Engineer: The target is a DNA-binding LytR/AlgR family response regulator from Aurantimonadaceae, possibly a single domain of it: MKILIVEDEPIIAIDLEDIVLSQVGAAEVLVVDSLDAALSSLAGGIDFALLDIALGSAGETSLPIAQRLLRDRVPFCFVSSSLDNLPATFNAVPKVSKPFRPEQVAELLPVAA

The starting antibody Fv, numbered sequentially along each chain, is: VH: QVQLQESGPGLVKPSETLSLTCTVSGFSLDIKVVHWVRQAPGKGLEWLGVISLSGLTGYNTPFTSRLTISVDTSKNQFSLKLSSVTAADTAVYYCARLLYLGNSHWGQGTLVTVSS VL: EIVLTQSPDFQSVTPKEKVTITCRASQSVSYRLHWYQQKPDQSPKLLIKHADELESGIPSRFSGSGSGTDFTLTINSLEAEDAATYYCQQSQSLPYTFGQGTKLEIK

Modelled complex:
């Protein structure tokens, strides 16, 4: 199972990776910190994603990744401090506000096979 | 079952580099994130840093210029290098999985003495 | 960084009594507060994770409570083998930090 983490704060990315590996021990975790890297990572296929919305300081967001994942029916959730003003197309997507409890993220992860 | 074991020289001269290896064995679970913690004789626990399998690291602020933590996934080995050591770096060094969503595992610790 | 302050630093206790150790965080750590026991010349051993979850293999006389900034480790009916130093540790944010420790001795 391949799980993508899109997060530009390294300390938060390590925390998310630890949560994923604790819950889905056989998971292959891919961590990227930019939209371009996230888009590139889709070429190998992914099974689930954890998306921060705001990436860096230039107004870059992960929303194009989120739209691609919806189109391709790949499950994902948002983990972000920037949950306000999400387009209505993402209303059904699970969301976790920062700061988060580890259980809030863990309960949204897929059951490992 | 799962074991972490620290190894390295017990004595290091001042101004030199302390180098330690943490070897993971006994797999019923893969260790994927490793923390380094030290304890000076008679003192409390001090967190040094962390590394994940993706290569992300975090270091405690006083150590950002001297500390390098690395991983060799092909050998299930984690390494720590602390440069420019002084007597204040004398401690028992532990590698550990400090989990809050799973099992915690600590190595036995290895004493490193910094002395001329 | 998040400073954890334990109380007391030291306590001399009688077997079979109830012992309470507190840990106060300088800012909220939610439920990401863990308790360790360390005996002389041994590695720390996890007792309680996520404020109140007993680790597998730990006697039920140990329990934890609290959330946010105020946490408590309780030992109901202390046994002689419980003489050790106890640490709280937070995993809410990096750097991870430990409390200064609480040493328990048997009277």
């Amino acid at each position: 199972m391949k799980i993508l983490i899109v997060e530009d704060e390294p300390i938060i990315a390590i925390d998310l990776e630890d949560i994923v590996l604790s819950q889905v021990g056989a998971a292959e975790v891919l961590v990227v910190d930019s939209l371009d890297a996230a888009l590139s990572s889709l070429a190998g296929g992914i099974d689930f994603a954890l998306l921060d919305i705001a990436l860096g300081s230039a107004g870059e967001t992960s929303l194009p990744i989120a739209q691609r994942l919806l189109r391709d029916r790949v499950p994902f959730c948002f983990v972000s401090s920037s949950l306000d003003n999400l387009p209505a197309t993402f209303n059904a997507v699970p969301k976790v506000s920062k700061p988060f409890r580890p259980e809030q993220v863990a309960e949204l992860l897929p059951v490992a096979a | 079952q799962v074991q972490l074991q620290e190894s390295g020289p017990g004595l290091v001269k001042p101004s030199e580099t302390l180098s330690l290896t943490c070897t993971v064995s006994g797999f019923s679970l893969d260790i994927k994130v490793v923390h380094w913690v030290r304890q000076a004789p008679g003192k409390g626990l001090e967190w040094l840093g962390v590394i994940s399998l993706s290569g992300l690291t975090g270091y405690n602020t006083p150590f950002t210029s001297r500390l390098t933590i690395s991983v060799d996934t092909s050998k299930n080995q984690f390494s720590l290098k602390l440069s420019s050591v002084t007597a204040a770096d004398t401690a028992v060094y532990y590698c550990a999985r400090l989990l809050y969503l799973g099992n915690s595992h600590w190595g036995q610790g290895t004493l490193v003495t910094v002395s001329s | 960084e998040i400073v954890l302050t334990q109380s007391p630093d030291f306590q001399s206790v009688t077997p079979k009594e109830k012992v309470t150790i507190t840990c106060r965080a300088s800012q909220s750590v939610s439920y990401r507060l863990h308790w360790y026991q360390q005996k002389p010349d041994q590695s720390p051993k996890l007792l309680i994770k996520h404020a109140d979850e007993l680790e597998s293999g730990i006697p039920s006389r140990f329990s934890g409570s609290g959330s946010g900034t105020d946490f408590t480790l309780t030992i109901n009916s202390l046994e002689a083998e419980d003489a050790a130093t106890y640490y709280c540790q937070q995993s809410q944010s990096l750097p991870y930090t430990f409390g200064q420790g609480t040493k328990l001795e048997i009277k």

Analyst: All structures and binding outcomes here are computed predictions, and none has been measured.

Engineer: Is a mutant with lysine in place of heavy Leu53 and arginine in place of light Ser30 predicted to improve on the start?

Analyst: No, it is a large step backward. Heavy Leu53 only grazes target Glu17, and light Ser30 has no lasting contact. The mutant cannot be placed reliably, so contacts don't explain the loss, and neither edit can be blamed alone.

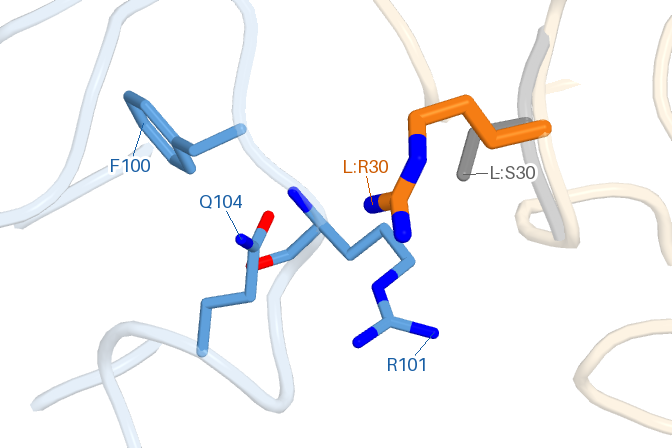
Arginine in place of light Ser30, overlaid on the earlier pose near target Phe100, Arg101 and Gln104, with the old side chain gray, the new orange and the target blue. Throughout, dashed lines are the polar contacts of just the one model drawn; some don't hold up in repeat predictions, and the text doesn't count them.

Engineer: Would tryptophan in place of heavy Val50, with histidine in place of heavy Leu53, disrupt binding?

Analyst: Yes, predicted binding suffers badly. Heavy Val50 rests against target Ile14, where tryptophan may be too bulky. That is only an inference, since two residues change and no trustworthy pose emerges.

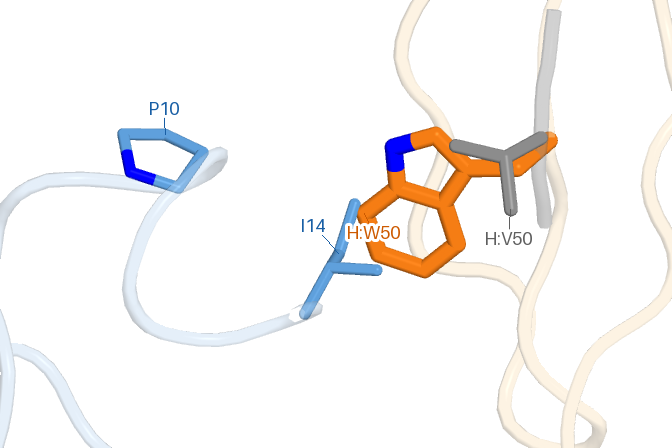
Tryptophan in place of heavy Val50, overlaid on the earlier pose near target Pro10 and Ile14.

Engineer: Does arginine in place of heavy Lys32 reduce affinity?

Analyst: No, predicted affinity stays about level. Both long, positive side chains lie against target Leu21 and hydrogen-bond to the backbone of target Gly25. Light His50 gains a backbone hydrogen bond to target Arg101 without evident benefit, and the start remains the current lead.

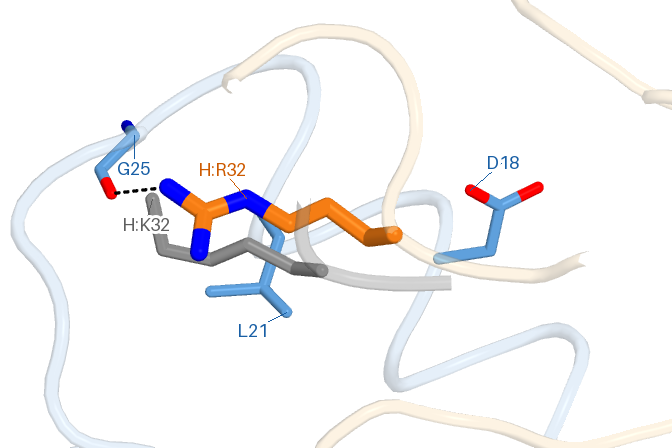
Arginine in place of heavy Lys32, with target Asp18, Leu21 and Gly25.

Engineer: Is histidine in place of heavy Lys32 an upgrade or a downgrade?

Analyst: A predicted upgrade, and it becomes the current lead. Histidine keeps the contact with target Leu21 but gives up the bond to target Gly25, while heavy Ser52 now touches target Ile14. A compact, mostly neutral ring may suit that leucine better than flexible, charged lysine or arginine.

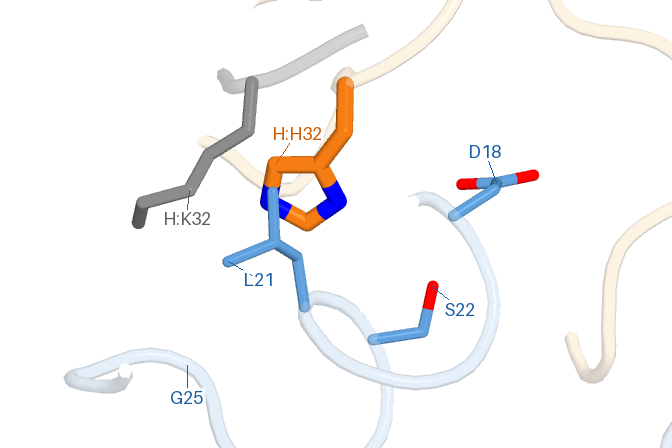
Histidine in place of heavy Lys32, with target Asp18, Leu21, Ser22 and Gly25.

Engineer: With phenylalanine in place of light Tyr31, would the antibody hold on more firmly?

Analyst: Yes, more firmly in the prediction, and the edit is kept. Tyrosine lies against target Phe100 and Arg101 and hydrogen-bonds to their backbone. Phenylalanine loses those bonds but covers both residues plus target Pro99, suggesting that this loop rewards the ring's fit more than its hydroxyl.

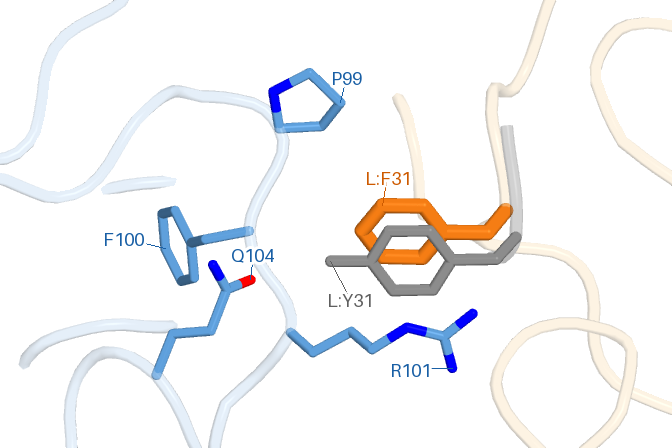
Phenylalanine in place of light Tyr31, with target Pro99, Phe100 and Arg101.

Engineer: Is glutamine in place of heavy Leu53 predicted to improve on the current lead?

Analyst: No, it is a step backward. Leucine only brushes target Glu17 and Leu21, whereas glutamine settles against that Leu21. The contacts therefore don't account for the decline.

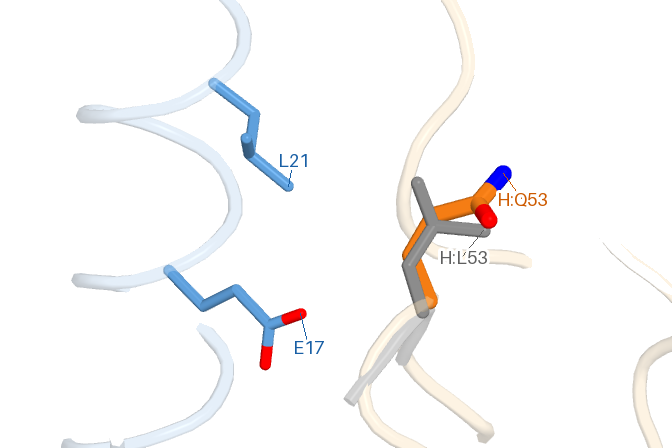
Glutamine in place of heavy Leu53, with target Glu17 and Leu21.

Engineer: Would tyrosine in place of light Gln92 disrupt binding?

Analyst: No, modelled binding looks undisturbed. Glutamine scarcely reaches target Pro99 and tyrosine finds no consistent partner, so this position seems peripheral. The current lead keeps glutamine.

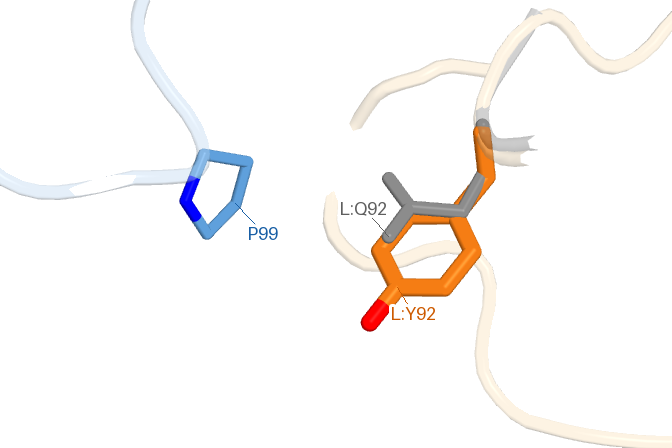
Tyrosine in place of light Gln92, with target Pro99.

Engineer: Do lysine in place of heavy His32 and isoleucine in place of heavy Leu101 together reduce affinity?

Analyst: Yes, predicted affinity falls sharply. Lysine still touches target Leu21 but lacks the hydrogen bond that histidine makes to its backbone in the current lead. Isoleucine keeps target Pro102 while trading target Ile19 and Glu103 for Gln23. Lysine already ranks below histidine on its own, but isoleucine's share is unclear.

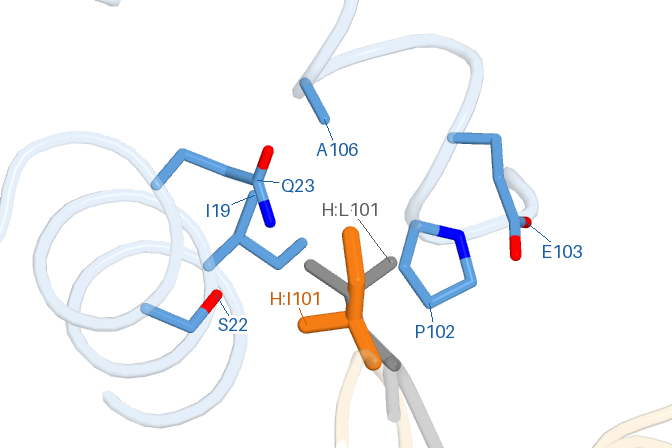
Isoleucine in place of heavy Leu101, with target Ile19, Gln23, Pro102 and Glu103.

Engineer: Is phenylalanine in place of heavy Leu101 an upgrade or a downgrade?

Analyst: Neither; it is a predicted sideways move, so leucine stays. The ring retains target Ile19, Pro102 and Glu103 and adds Ser22 and Ala106. This patch apparently has room for a larger hydrophobic group without rewarding it.

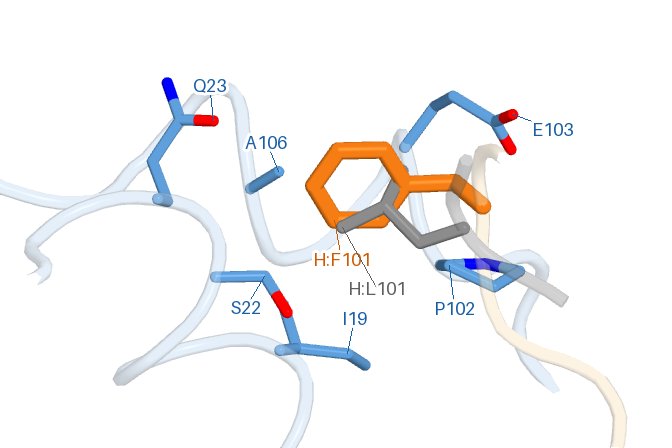
Phenylalanine in place of heavy Leu101, with target Ile19, Ser22, Pro102, Glu103 and Ala106.

Engineer: With proline in place of heavy Leu99 and phenylalanine in place of light Leu94, would the hold be firmer?

Analyst: Yes, it is predicted to be firmer, and both edits join the current lead. Light Phe94 spans target Pro10 and Ile11, where leucine reaches only Ile11. Proline gives up heavy Leu99's contact with target Asp18, which heavy Tyr100 picks up, and heavy Val50 leaves target Ile14. Wider nonpolar coverage or a stiffer heavy-chain loop could help, but their effects can't be separated.

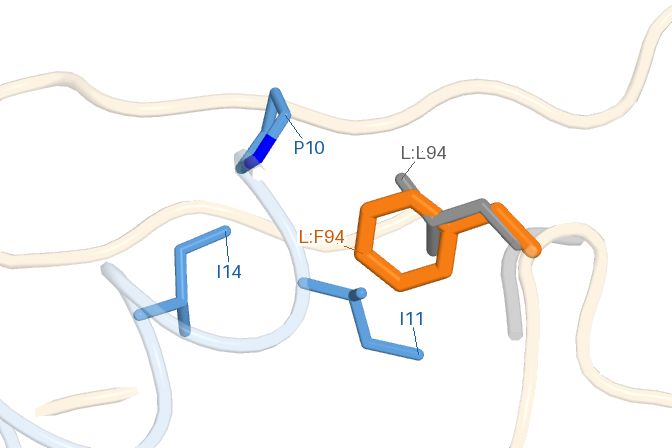
Phenylalanine in place of light Leu94, with target Pro10, Ile11 and Ile14.

Engineer: Is lysine in place of heavy Leu53, by itself, a predicted improvement?

Analyst: No, a setback. In the current lead, the backbone of heavy Leu53 hydrogen-bonds to target Glu17. Lysine hardly meets that glutamate and forms no salt bridge despite its opposite charge. The lost bond may matter, even though heavy His32 gains one to the backbone of target Leu21.

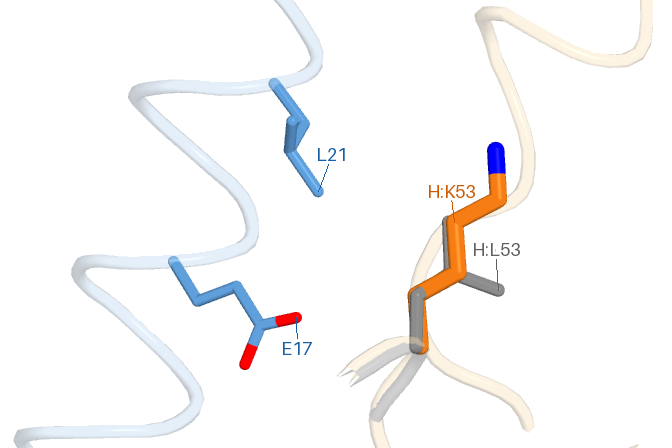
Lysine in place of heavy Leu53, with target Glu17 and Leu21.

Engineer: Would threonine in place of heavy Ser54 disrupt binding?

Analyst: No, computed binding is much the same, and serine stays. Threonine also carries a hydroxyl and preserves both the backbone and side-chain hydrogen bonds to target Glu17. Its extra packing against that residue brings no clear gain.

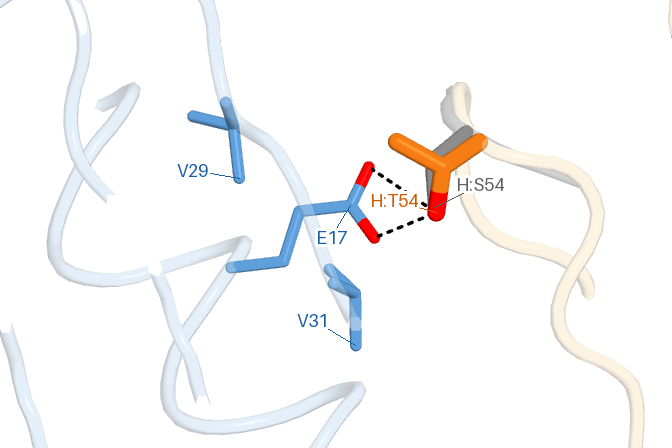
Threonine in place of heavy Ser54, with target Glu17, Val29 and Val31.

Engineer: Does alanine in place of heavy Val33 reduce affinity?

Analyst: Yes, it lowers predicted affinity. Valine sits against target Ile14 and Asp18, a helical turn apart, while alanine just skims Ile14 and probably leaves a gap. Heavy Leu53 also loses its bond to target Glu17. New contacts from heavy His32 to target Asp18 and heavy Arg97 to target Ser22 don't appear to compensate.

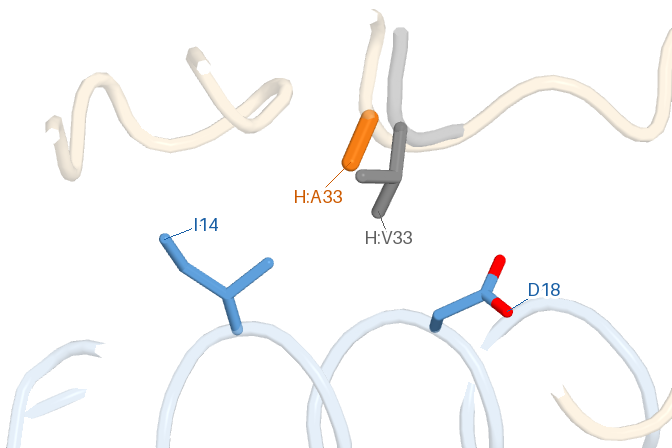
Alanine in place of heavy Val33, with target Ile14 and Asp18.

Engineer: Is valine in place of heavy Leu101 an upgrade or a downgrade?

Analyst: Neither, by prediction, so it isn't carried forward. Leucine now touches target Pro102, Glu103 and Ala106; valine touches target Ile19, Ser22 and Pro102, with heavy Tyr100 also reaching that Ile19. The patch seems to accept several hydrophobic shapes.

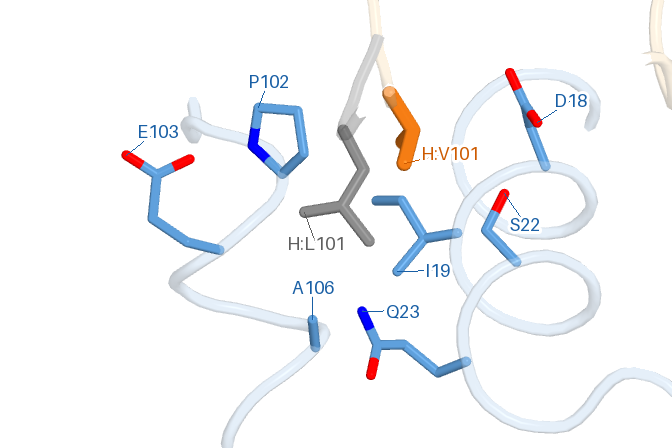
Valine in place of heavy Leu101, with target Ile19, Ser22, Pro102, Glu103 and Ala106.

Engineer: With asparagine in place of heavy Ser52, would the antibody grip more firmly?

Analyst: No, the predicted grip is far weaker. Asparagine still touches target Ile14 and hydrogen-bonds to target Glu17, but heavy Leu53 and Ser54 both lose their backbone bonds to that glutamate. The larger side chain probably keeps the loop from closing around it.

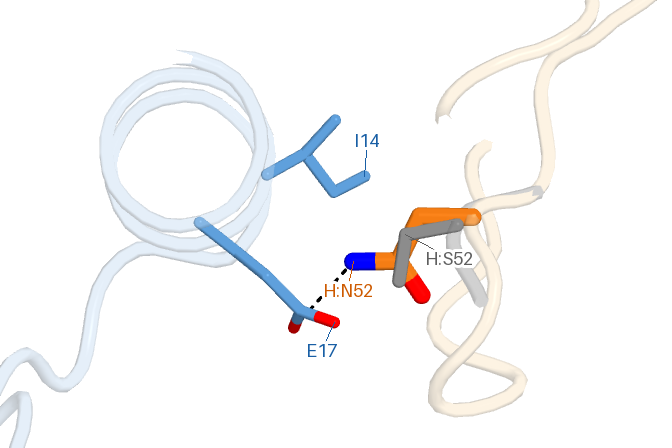
Asparagine in place of heavy Ser52, with target Ile14 and Glu17.

Engineer: Is glycine in place of light Ser30, with serine in place of light Phe31, predicted to beat the current lead?

Analyst: No, it falls far behind. Light Ser30 touches target Pro99 and light Phe31 covers target Pro99 through Arg101, but neither replacement keeps a stable contact. Light Phe94 also loses target Pro10, and heavy Leu53 its bond to target Glu17. Removing the ring is a plausible cause, though glycine may contribute.

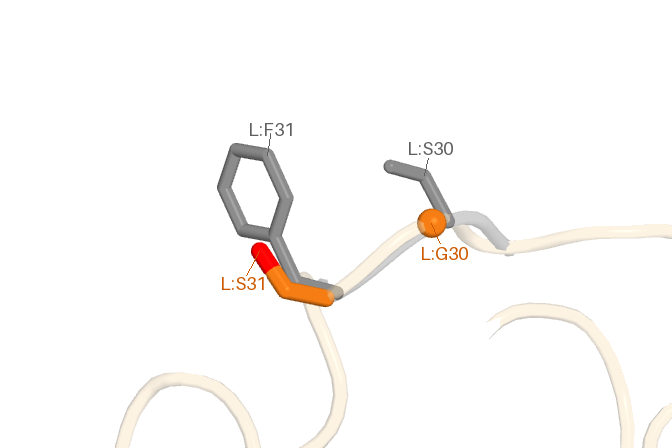
Glycine in place of light Ser30 and serine in place of light Phe31, with the earlier binder overlaid on the new pose and no target residue near enough to draw.

Engineer: Would lysine in place of heavy His32, with leucine in place of light Phe94, disrupt binding?

Analyst: Yes, predicted binding is severely disrupted. Lysine keeps target Leu21 but loses Ser22, and leucine keeps target Ile11 but loses Pro10. Heavy Leu53's bond to target Glu17 goes too, although heavy Val50 regains target Ile14. Both edits restore starting residues, and their individual shares are unresolved.

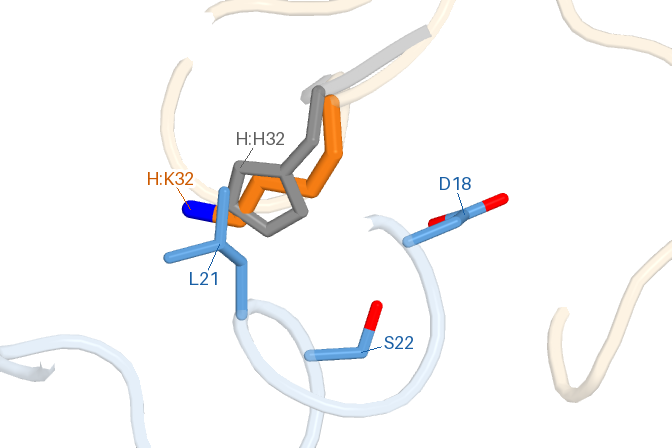
Lysine in place of heavy His32, with target Asp18, Leu21 and Ser22.

Engineer: Which design ranks best overall?

Analyst: The one carrying heavy His32 and Pro99 with light Phe31 and Phe94. It is predicted to bind far better than the start, with a confidently modelled interface. Its sequence is: VH: QVQLQESGPGLVKPSETLSLTCTVSGFSLDIHVVHWVRQAPGKGLEWLGVISLSGLTGYNTPFTSRLTISVDTSKNQFSLKLSSVTAADTAVYYCARLPYLGNSHWGQGTLVTVSS VL: EIVLTQSPDFQSVTPKEKVTITCRASQSVSFRLHWYQQKPDQSPKLLIKHADELESGIPSRFSGSGSGTDFTLTINSLEAEDAATYYCQQSQSFPYTFGQGTKLEIK

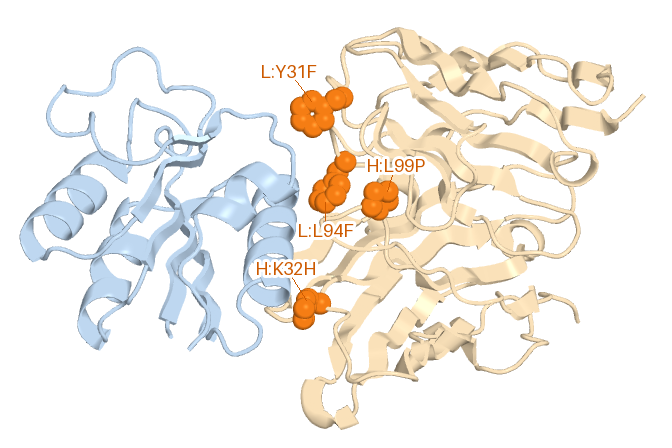
The whole final complex, with the target pale blue, the binder pale orange and side chains that differ from the start as orange spheres.

Engineer: What does this target want from a binder?

Analyst: The predictions favor close packing along the target helix from Pro10 to Ser22, supplied by histidine at heavy 32, valine at heavy 33, leucine at heavy 56 and aromatic rings at light 94 and 96. The gain with light Phe94 is seen only alongside heavy Pro99. Around target Glu17, they favor small hydroxyl side chains, serine at heavy 52 and serine or threonine at heavy 54, with the loop backbone close enough to hydrogen-bond.

The target loop from Pro99 to Arg101 favors a nonpolar ring at light 31, while heavy 101 accepts leucine, valine or phenylalanine. Modelled salt bridges join light Arg32 to target Asp15, heavy Arg97 to target Asp18, and light Asp52 and Glu53 to target Arg101, though no edit tests them.

The predictions argue against asparagine at heavy 52, alanine at heavy 33, lysine or glutamine at heavy 53, long positive side chains at heavy 32, and trimming light 30 and 31 together.